User: How does this 92-residue minibinder sit on its target, an integrase zinc-binding domain-containing protein from Acer?

Target: MDPIADYLQNGTLPESPDQARKLKRITTRYCLIEGHLYRKGKSLPFLRCLHPDDAKWALDEVHLGDCGNHVSGERLAYQVLRMGYYWPTIHQDAKKFAQSCEP

Starting binder: MKEVIKEVEKAVKKEGKNLPSNEAYLELLVSVMAKYDPDEKDGKELAKLIIKLLKERGIDKGLKKDELENLAYNMVFVGGVDNLEQLDKIDQ

The predicted pose of the binder on its target:
Amino acid sequence: MDPIADYLQNGTLPESPDQARKLKRITTRYCLIEGHLYRKGKSLPFLRCLHPDDAKWALDEVHLGDCGNHVSGERLAYQVLRMGYYWPTIHQDAKKFAQSCEP
Amino acid sequence: MKEVIKEVEKAVKKEGKNLPSNEAYLELLVSVMAKYDPDEKDGKELAKLIIKLLKERGIDKGLKKDELENLAYNMVFVGGVDNLEQLDKIDQ
């Protein structure tokens, strides 16, 4: 996430032309609003990008609000995205979170 | 959803056959998936198809299983591939 924010704020690019090209393409999906990084979403126009500590908070909130017998990682990730939040490893993290959750 | 899966697989295999790089193939997958805004259940089925197509292309080389799954789910539910380091590994 940090290279994307650096590019949007300061125009910073990696020295490799190939990496610079890839970073520019990736950042077309992102914007900064009042110092917060957002990503274009499918269902919602923008998803708030979260760092790791807030990501755990978001998973806890969805889990508490959707307290059922069969909470899968796929369902948790889906619900977090519907709340308007995103981070690159959301599906991996939701899977790990669900596996540590006792039935 | 069987009809959508068949249409996606046919389109990707047709248009992906002569693409020059793995990056171009990933962009094809993202562009095809941009047409759909599936619910959880339908999205899981589409992600399974994407994983199958990535494995058939050999893009799973050097990726852990959970990394490959996360990549596929992001294409389906979010609409892109945003990990610069992972793109470098795939596009070698």

Reply: Binder helix 4 lies against target Tyr78, Leu81 and His91. Binder backbone groups hydrogen-bond to target Arg39 and Lys42, while acidic side chains meet target Arg21, Lys22, Arg25, Arg29 and Arg75. All structures and outcomes here are computed, with none checked by experiment.

User: After p.Val78Trp and p.Asp88Glu, how well does the binder bind?

Reply: Probably less well, so the start remains the incumbent. Binder Trp78 reaches target Ala77 and Ile90 but gives up valine's packing against Arg39. Binder Glu88 loses the salt bridge to target Lys22. The bulky ring may fit poorly, though neither swap is isolated.

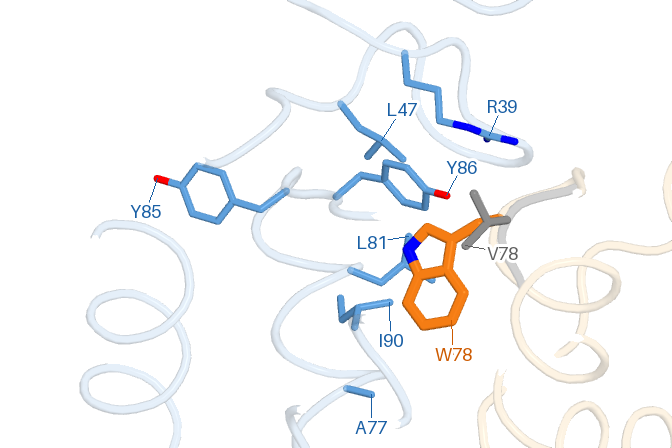
Binder p.Val78Trp near target Arg39, Leu81 and Tyr86, with the old side chain gray, the new one orange and target residues blue. Only one of the repeated predictions is pictured each time, with dashes for its possible hydrogen bonds; the description keeps to bonds found in a majority of the models.

User: Following p.Tyr73Phe and p.Leu84Pro, how does the mutant compare with the incumbent?

Reply: It is predicted to bind comparably, and the incumbent stays. Binder Tyr73 touches target Glu74 and His91, whereas Phe73 nestles among Ala77, Tyr78, Leu81, Ile90 and His91. Binder position 84 shifts from target Lys22 to Ile26. Proline can strain a helix, so a gain and a cost may cancel.

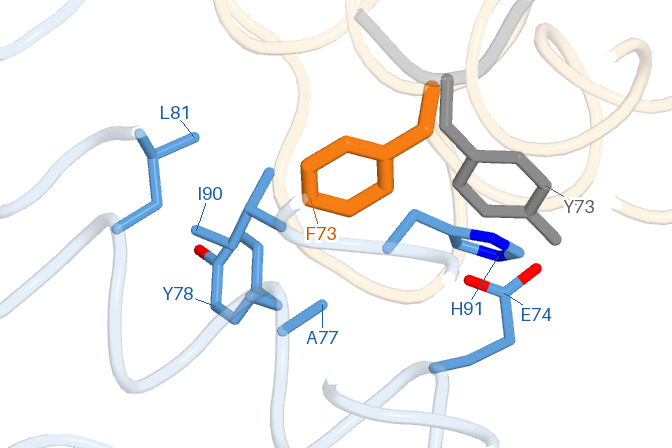
Binder p.Tyr73Phe with target Glu74, Tyr78, Leu81 and His91.

User: Is binding lower or higher after p.Ala34Gln?

Reply: Neither; the prediction is essentially the same, and the swap is left behind. Both side chains only graze target Lys42, so glutamine's amide gains no partner.

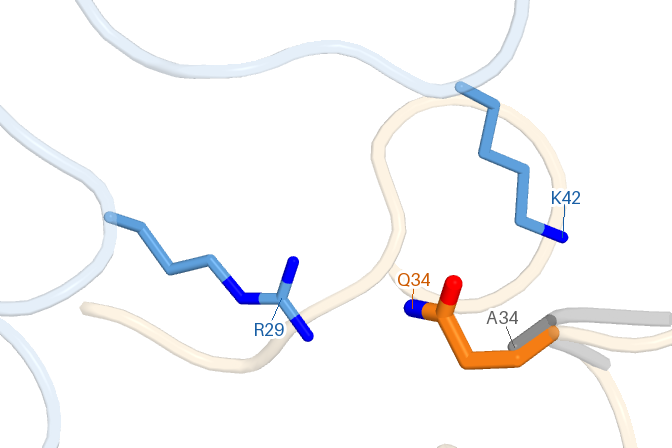
Binder p.Ala34Gln with target Arg29 and Lys42.

User: Would ordering p.Lys44Arg give me a better binder?

Reply: No, the prediction is an equivalent one, so the incumbent holds. Binder Lys44 hardly reaches target Glu74, while Arg44 forms a salt bridge with it and a hydrogen bond to Ser72. Such polar contacts may only repay the cost of displacing water.

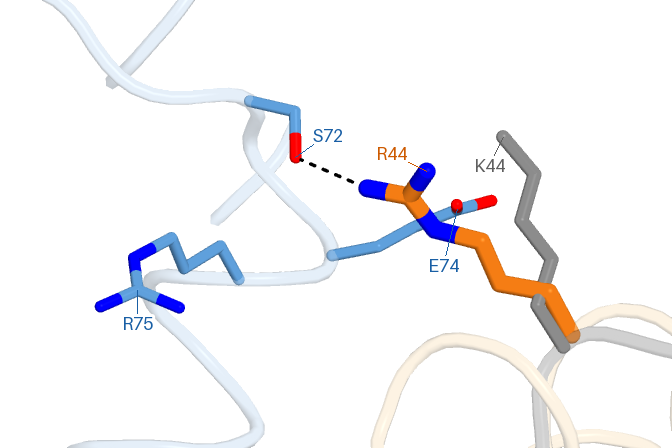
Binder p.Lys44Arg with target Ser72, Glu74 and Arg75.

User: Should I expect p.Asp66Glu with p.Leu87Val to boost binding?

Reply: No, expect no real change, and neither is kept. Binder Glu66 still touches target Gln92 but loses aspartate's hydrogen bond. Binder Val87 rests against target Lys22 instead of Ile26. Both swaps preserve the side chain's character, which may explain the tolerance.

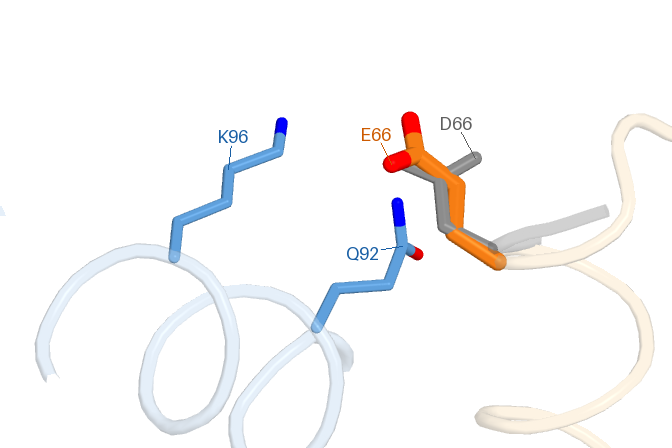
Binder p.Asp66Glu with target Gln92 and Lys96.

User: For my report, what is the expected effect of p.Met33Leu with p.Met75Ile?

Reply: They are expected to enhance binding, and this mutant becomes the incumbent. Binder position 33 keeps its backbone hydrogen bond to target Lys42, which position 75 still only brushes. Elsewhere, binder Leu84 gains contact with target Gln19. These contacts explain little; less flexible, branched side chains may steady the binder's fold.

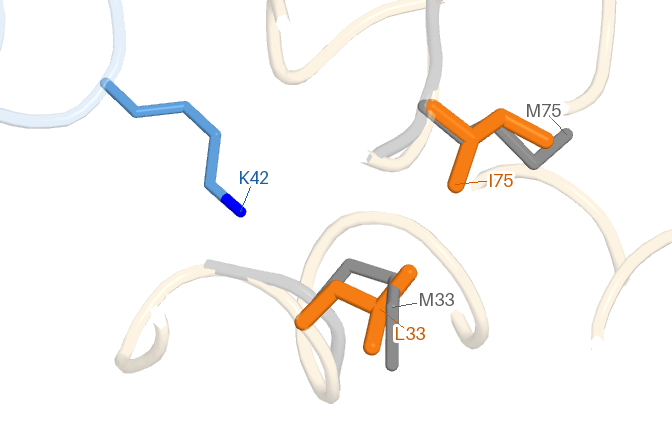
Binder p.Met33Leu and p.Met75Ile with target Lys42.

User: After p.Tyr73Phe alone on this incumbent, how well does it bind?

Reply: Probably better than before, making it the new incumbent. The ring again leaves target Glu74 for Ala77, Tyr78, Leu81 and Ile90, retaining His91. Shedding the hydroxyl plausibly lets it settle into this largely nonpolar patch, outweighing the lost hydrogen bond from binder Asn74 to target His91. Pro84 may have masked this benefit earlier, although the background also differed.

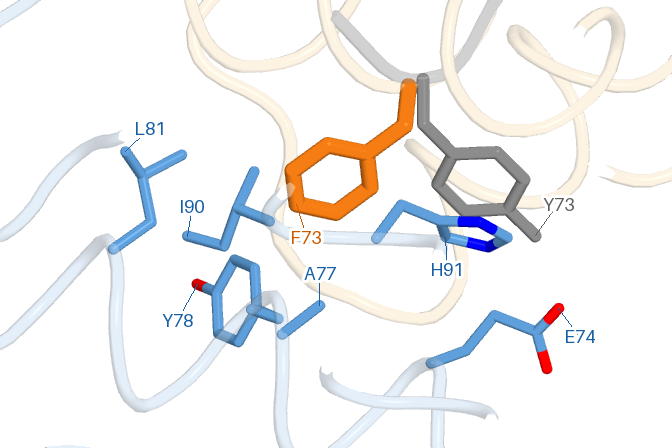
Binder p.Tyr73Phe with target Ala77, Tyr78, Leu81, Ile90 and His91.

User: Following p.Phe73Leu, how does the mutant compare?

Reply: It is predicted to bind worse, so Phe73 stays. Of the ring's target partners, leucine retains only His91. Binder Asn74 regains its hydrogen bond, but that does not compensate. Being nonpolar seems insufficient here without the ring's reach and flat face.

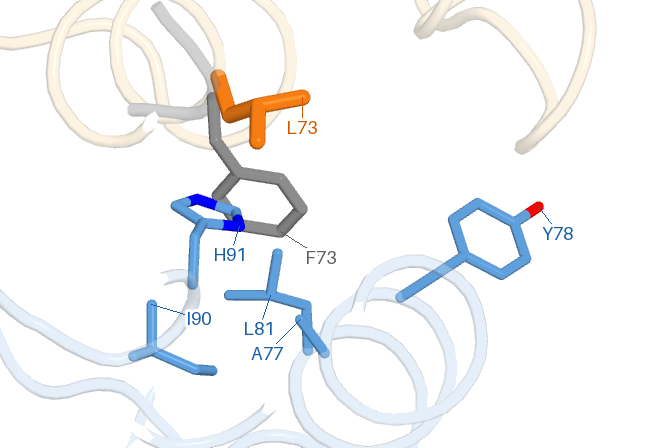
Binder p.Phe73Leu with target Ala77, Tyr78, Leu81, Ile90 and His91.

User: Is binding lower or higher after p.Glu40Val and p.Phe73Gln?

Reply: Much lower in the prediction, and both are discarded. Binder Gln73, like leucine, keeps only target His91. Binder Val40 touches target Glu74 and Tyr78 but loses glutamate's hydrogen bond to the Arg75 backbone. Both losses could matter, and their shares are unknown.

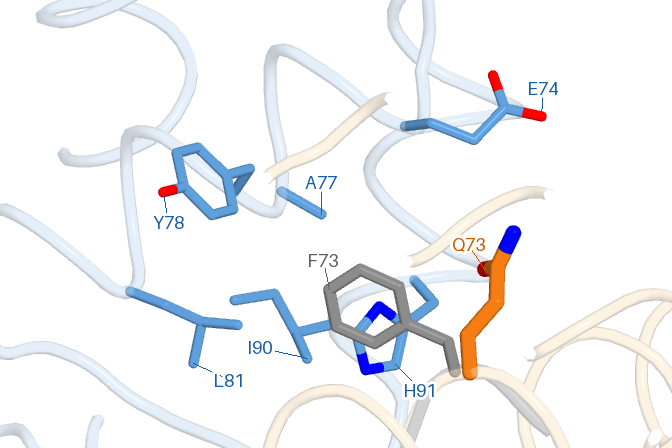
Binder p.Phe73Gln with target Tyr78, Leu81, Ile90 and His91.

User: Would ordering p.Asp37Pro with p.Asp82Glu give me a better binder?

Reply: No, a worse one is predicted, so the incumbent stands. Binder Pro37 loses aspartate's hydrogen bond to target Ser43 and salt bridge to Arg82. Binder Glu82 preserves the salt bridges to target Arg29 and Arg39 and adds a hydrogen bond to Tyr86. That makes proline the likelier cause, without proving it.

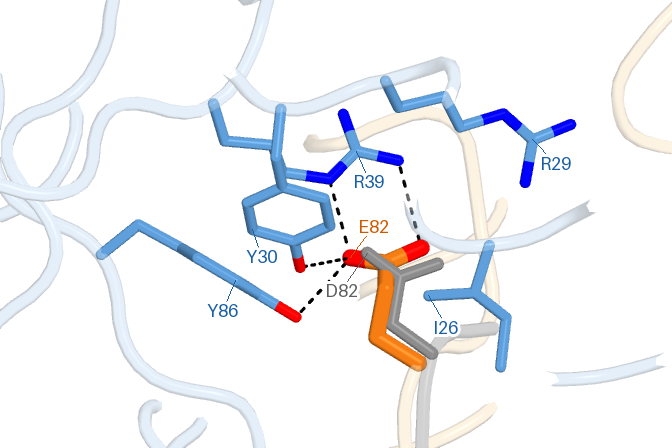
Binder p.Asp82Glu with target Arg29, Tyr30, Arg39 and Tyr86.

User: Should I expect p.Glu40Arg with p.Asp66Leu to boost binding?

Reply: No, expect a steep decline; neither is kept. Binder Arg40 has no lasting hold on the target, where glutamate engaged Arg75 and Tyr78. Binder Leu66 trades its hydrogen bond to target Gln92 for packing against Lys95 and Lys96. Hydrogen bonds from binder Leu33, Tyr36 and Asp37 to target Lys42 and Ser43 also vanish. Repulsion from target Arg75 may dislodge this stretch.

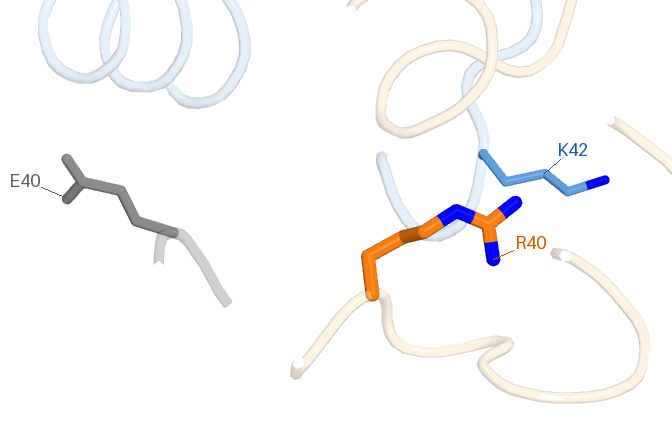
Binder p.Glu40Arg near target Lys42, with the old binder laid onto the new pose.

User: In brief, what is the expected effect of p.Glu27Lys with p.Val30Asn?

Reply: They are expected to diminish binding, leaving the incumbent in place. Binder Glu27 forms salt bridges with target Arg25 and Arg29, whereas Lys27 puts a positive charge beside Arg25. Binder position 30 only skims target Arg29 either way. Charge reversal is the apparent cause, though asparagine could also weaken the helix.

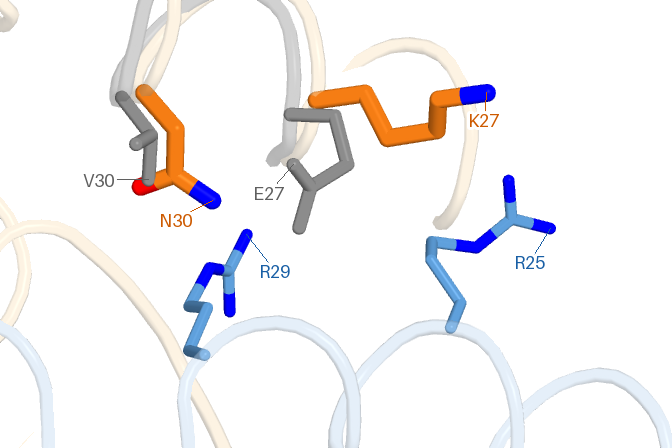
Binder p.Glu27Lys and p.Val30Asn with target Arg25 and Arg29.

User: After p.Ala24Ser and p.Gln86Phe, how well does it bind?

Reply: Probably better, and this mutant takes over as incumbent. Neither binder position makes a consistent target contact, before or after. Binder Asp37 and Asp91 even lose their salt bridges to target Arg82 and Lys22, respectively. The contacts do not explain the gain, and neither swap can be credited alone.

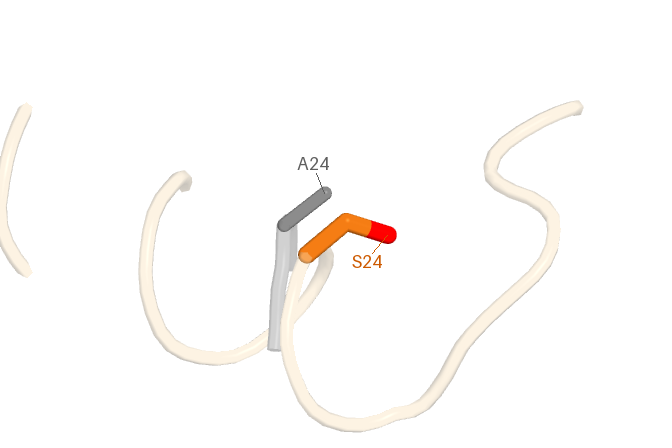
Binder p.Ala24Ser, with no target residue near enough to draw.

User: Following p.Gly80Ala and p.Asp82Val, how does the mutant compare?

Reply: It is predicted to bind far worse and is set aside. Binder Val82 loses aspartate's salt bridge to target Arg39, hydrogen bond to Tyr30 and close contact with Ile26. Binder Ala80 makes only glancing contacts, but may restrict a loop that glycine lets bend. The missing carboxylate is a plausible cause, though not an isolated one.

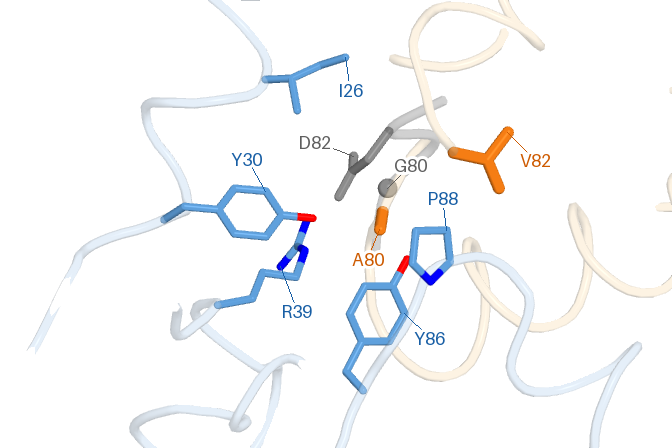
Binder p.Asp82Val and p.Gly80Ala with target Ile26, Tyr30, Arg39 and Tyr86.

User: Is binding lower or higher after p.Leu33Val and p.Phe77Asp?

Reply: Lower, as modelled, so the incumbent stays. Binder Val33 keeps the backbone bond to target Lys42. Binder Asp77 exchanges the ring's contact with target Tyr78 for Leu81 and a hydrogen bond to His91, while binder Phe73 loses target Ala77. A charge may suit this nonpolar patch badly, and valine may also weaken helix 2.

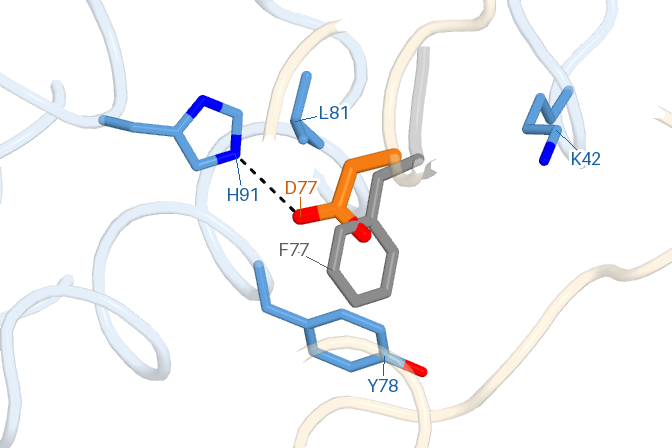
Binder p.Phe77Asp with target Tyr78, Leu81 and His91.

User: Would ordering p.Asp88Gln give me a better binder?

Reply: No, it is predicted to be equivalent, and Asp88 remains. Glutamine keeps the hydrogen bond to target Gln19, losing both the attraction to Lys22 and the repulsion from Asp18. These may offset each other, and binder Glu23 picks up a salt bridge to target Lys22.

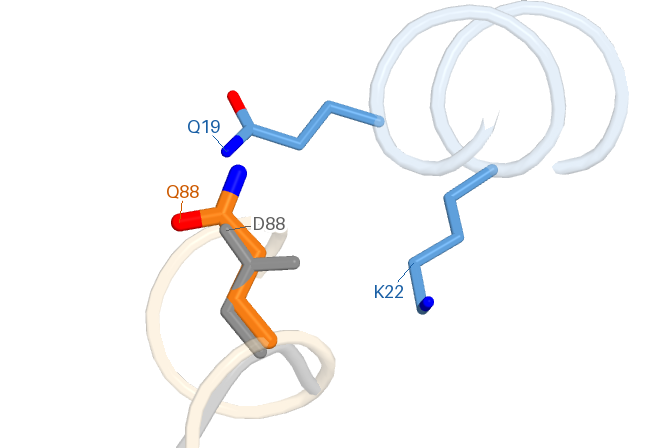
Binder p.Asp88Gln with target Gln19 and Lys22.

User: Should I expect p.Asp39Glu with p.Glu67Leu to boost binding?

Reply: No, expect a large drop, so both are rejected. Before and after, binder position 39 only brushes target Tyr78, and position 67 target Gln92. The contacts leave this unexplained. Aspartate might cap the start of helix 3, or leucine might be awkwardly exposed.

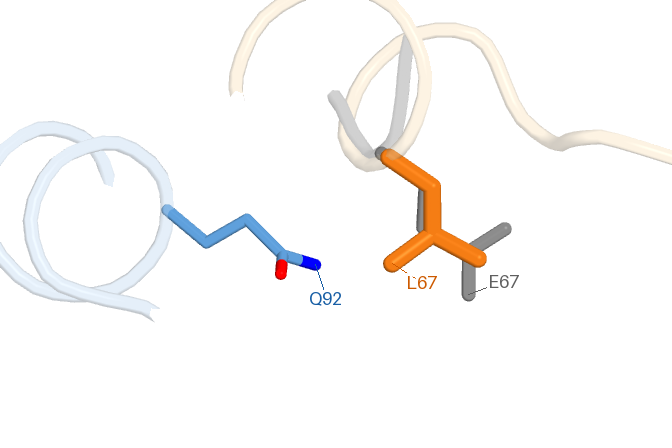
Binder p.Glu67Leu with target Gln92.

User: What is the expected effect of p.Lys44Glu with p.Leu87Gln?

Reply: They are expected to diminish binding greatly, and the incumbent holds. Binder Glu44 brings a negative charge near target Glu74, where lysine and arginine offered a positive one. Binder Gln87 gives up leucine's packing against target Ile26. Valine also left Ile26 without evident harm, so repulsion or the added polarity may matter more.

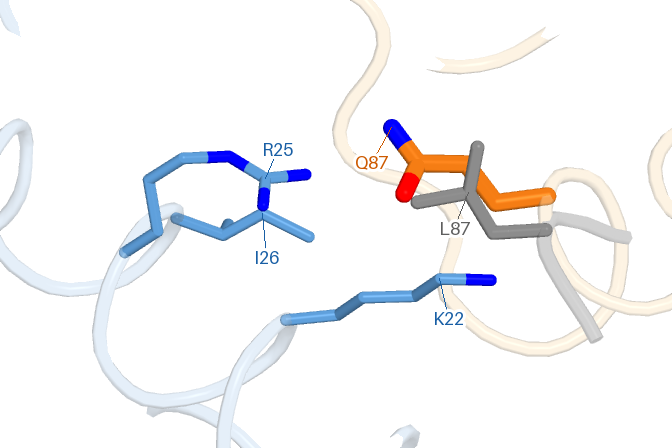
Binder p.Leu87Gln with target Lys22, Arg25 and Ile26.

User: Which design is best overall?

Reply: The incumbent, carrying p.Ala24Ser, p.Met33Leu, p.Tyr73Phe, p.Met75Ile and p.Gln86Phe. It is predicted to bind far better than the start, with a confidently modelled interface.

Final binder: MKEVIKEVEKAVKKEGKNLPSNESYLELLVSVLAKYDPDEKDGKELAKLIIKLLKERGIDKGLKKDELENLAFNIVFVGGVDNLEFLDKIDQ

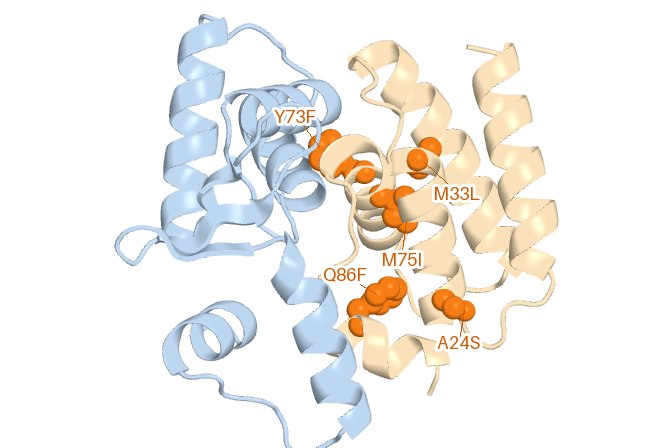
The final complex, with the target pale blue, the binder pale orange and side chains that differ from the start as orange spheres.

User: What does this target want from a binder?

Reply: The predictions favor phenylalanine at binder position 73, against target Ala77, Tyr78, Leu81, Ile90 and His91. This is the clearest lesson, since tyrosine and leucine each do worse in direct comparisons. Evidence from paired swaps supports keeping binder Phe77 and compact Val78 beside it.

Around that patch, they favor acidic binder residues facing target arginines: Glu27 at Arg25, Glu40 at Arg75 and Asp82 at Arg39. Binder Asp37 supplies a hydrogen bond to target Ser43. The best model also retains backbone bonds to target Arg39 and Lys42, and binder Asn70's bonds to the backbone of target Pro88, His91 and Gln92, though Asn70 is never varied.

Away from the main contacts, they favor binder Leu33 with Ile75 and Ser24 with Phe86, for uncertain reasons. Binder positions 34 and 88 tolerate glutamine, and position 44 should probably stay basic.

They argue against positive charges at binder 27 or 40, a negative charge at 44 or 77, proline at 37 and a nonpolar residue at 82, although each warning comes from a double mutant. Changing binder Asp39 and Glu67 together is also disfavored, despite how little they touch the target.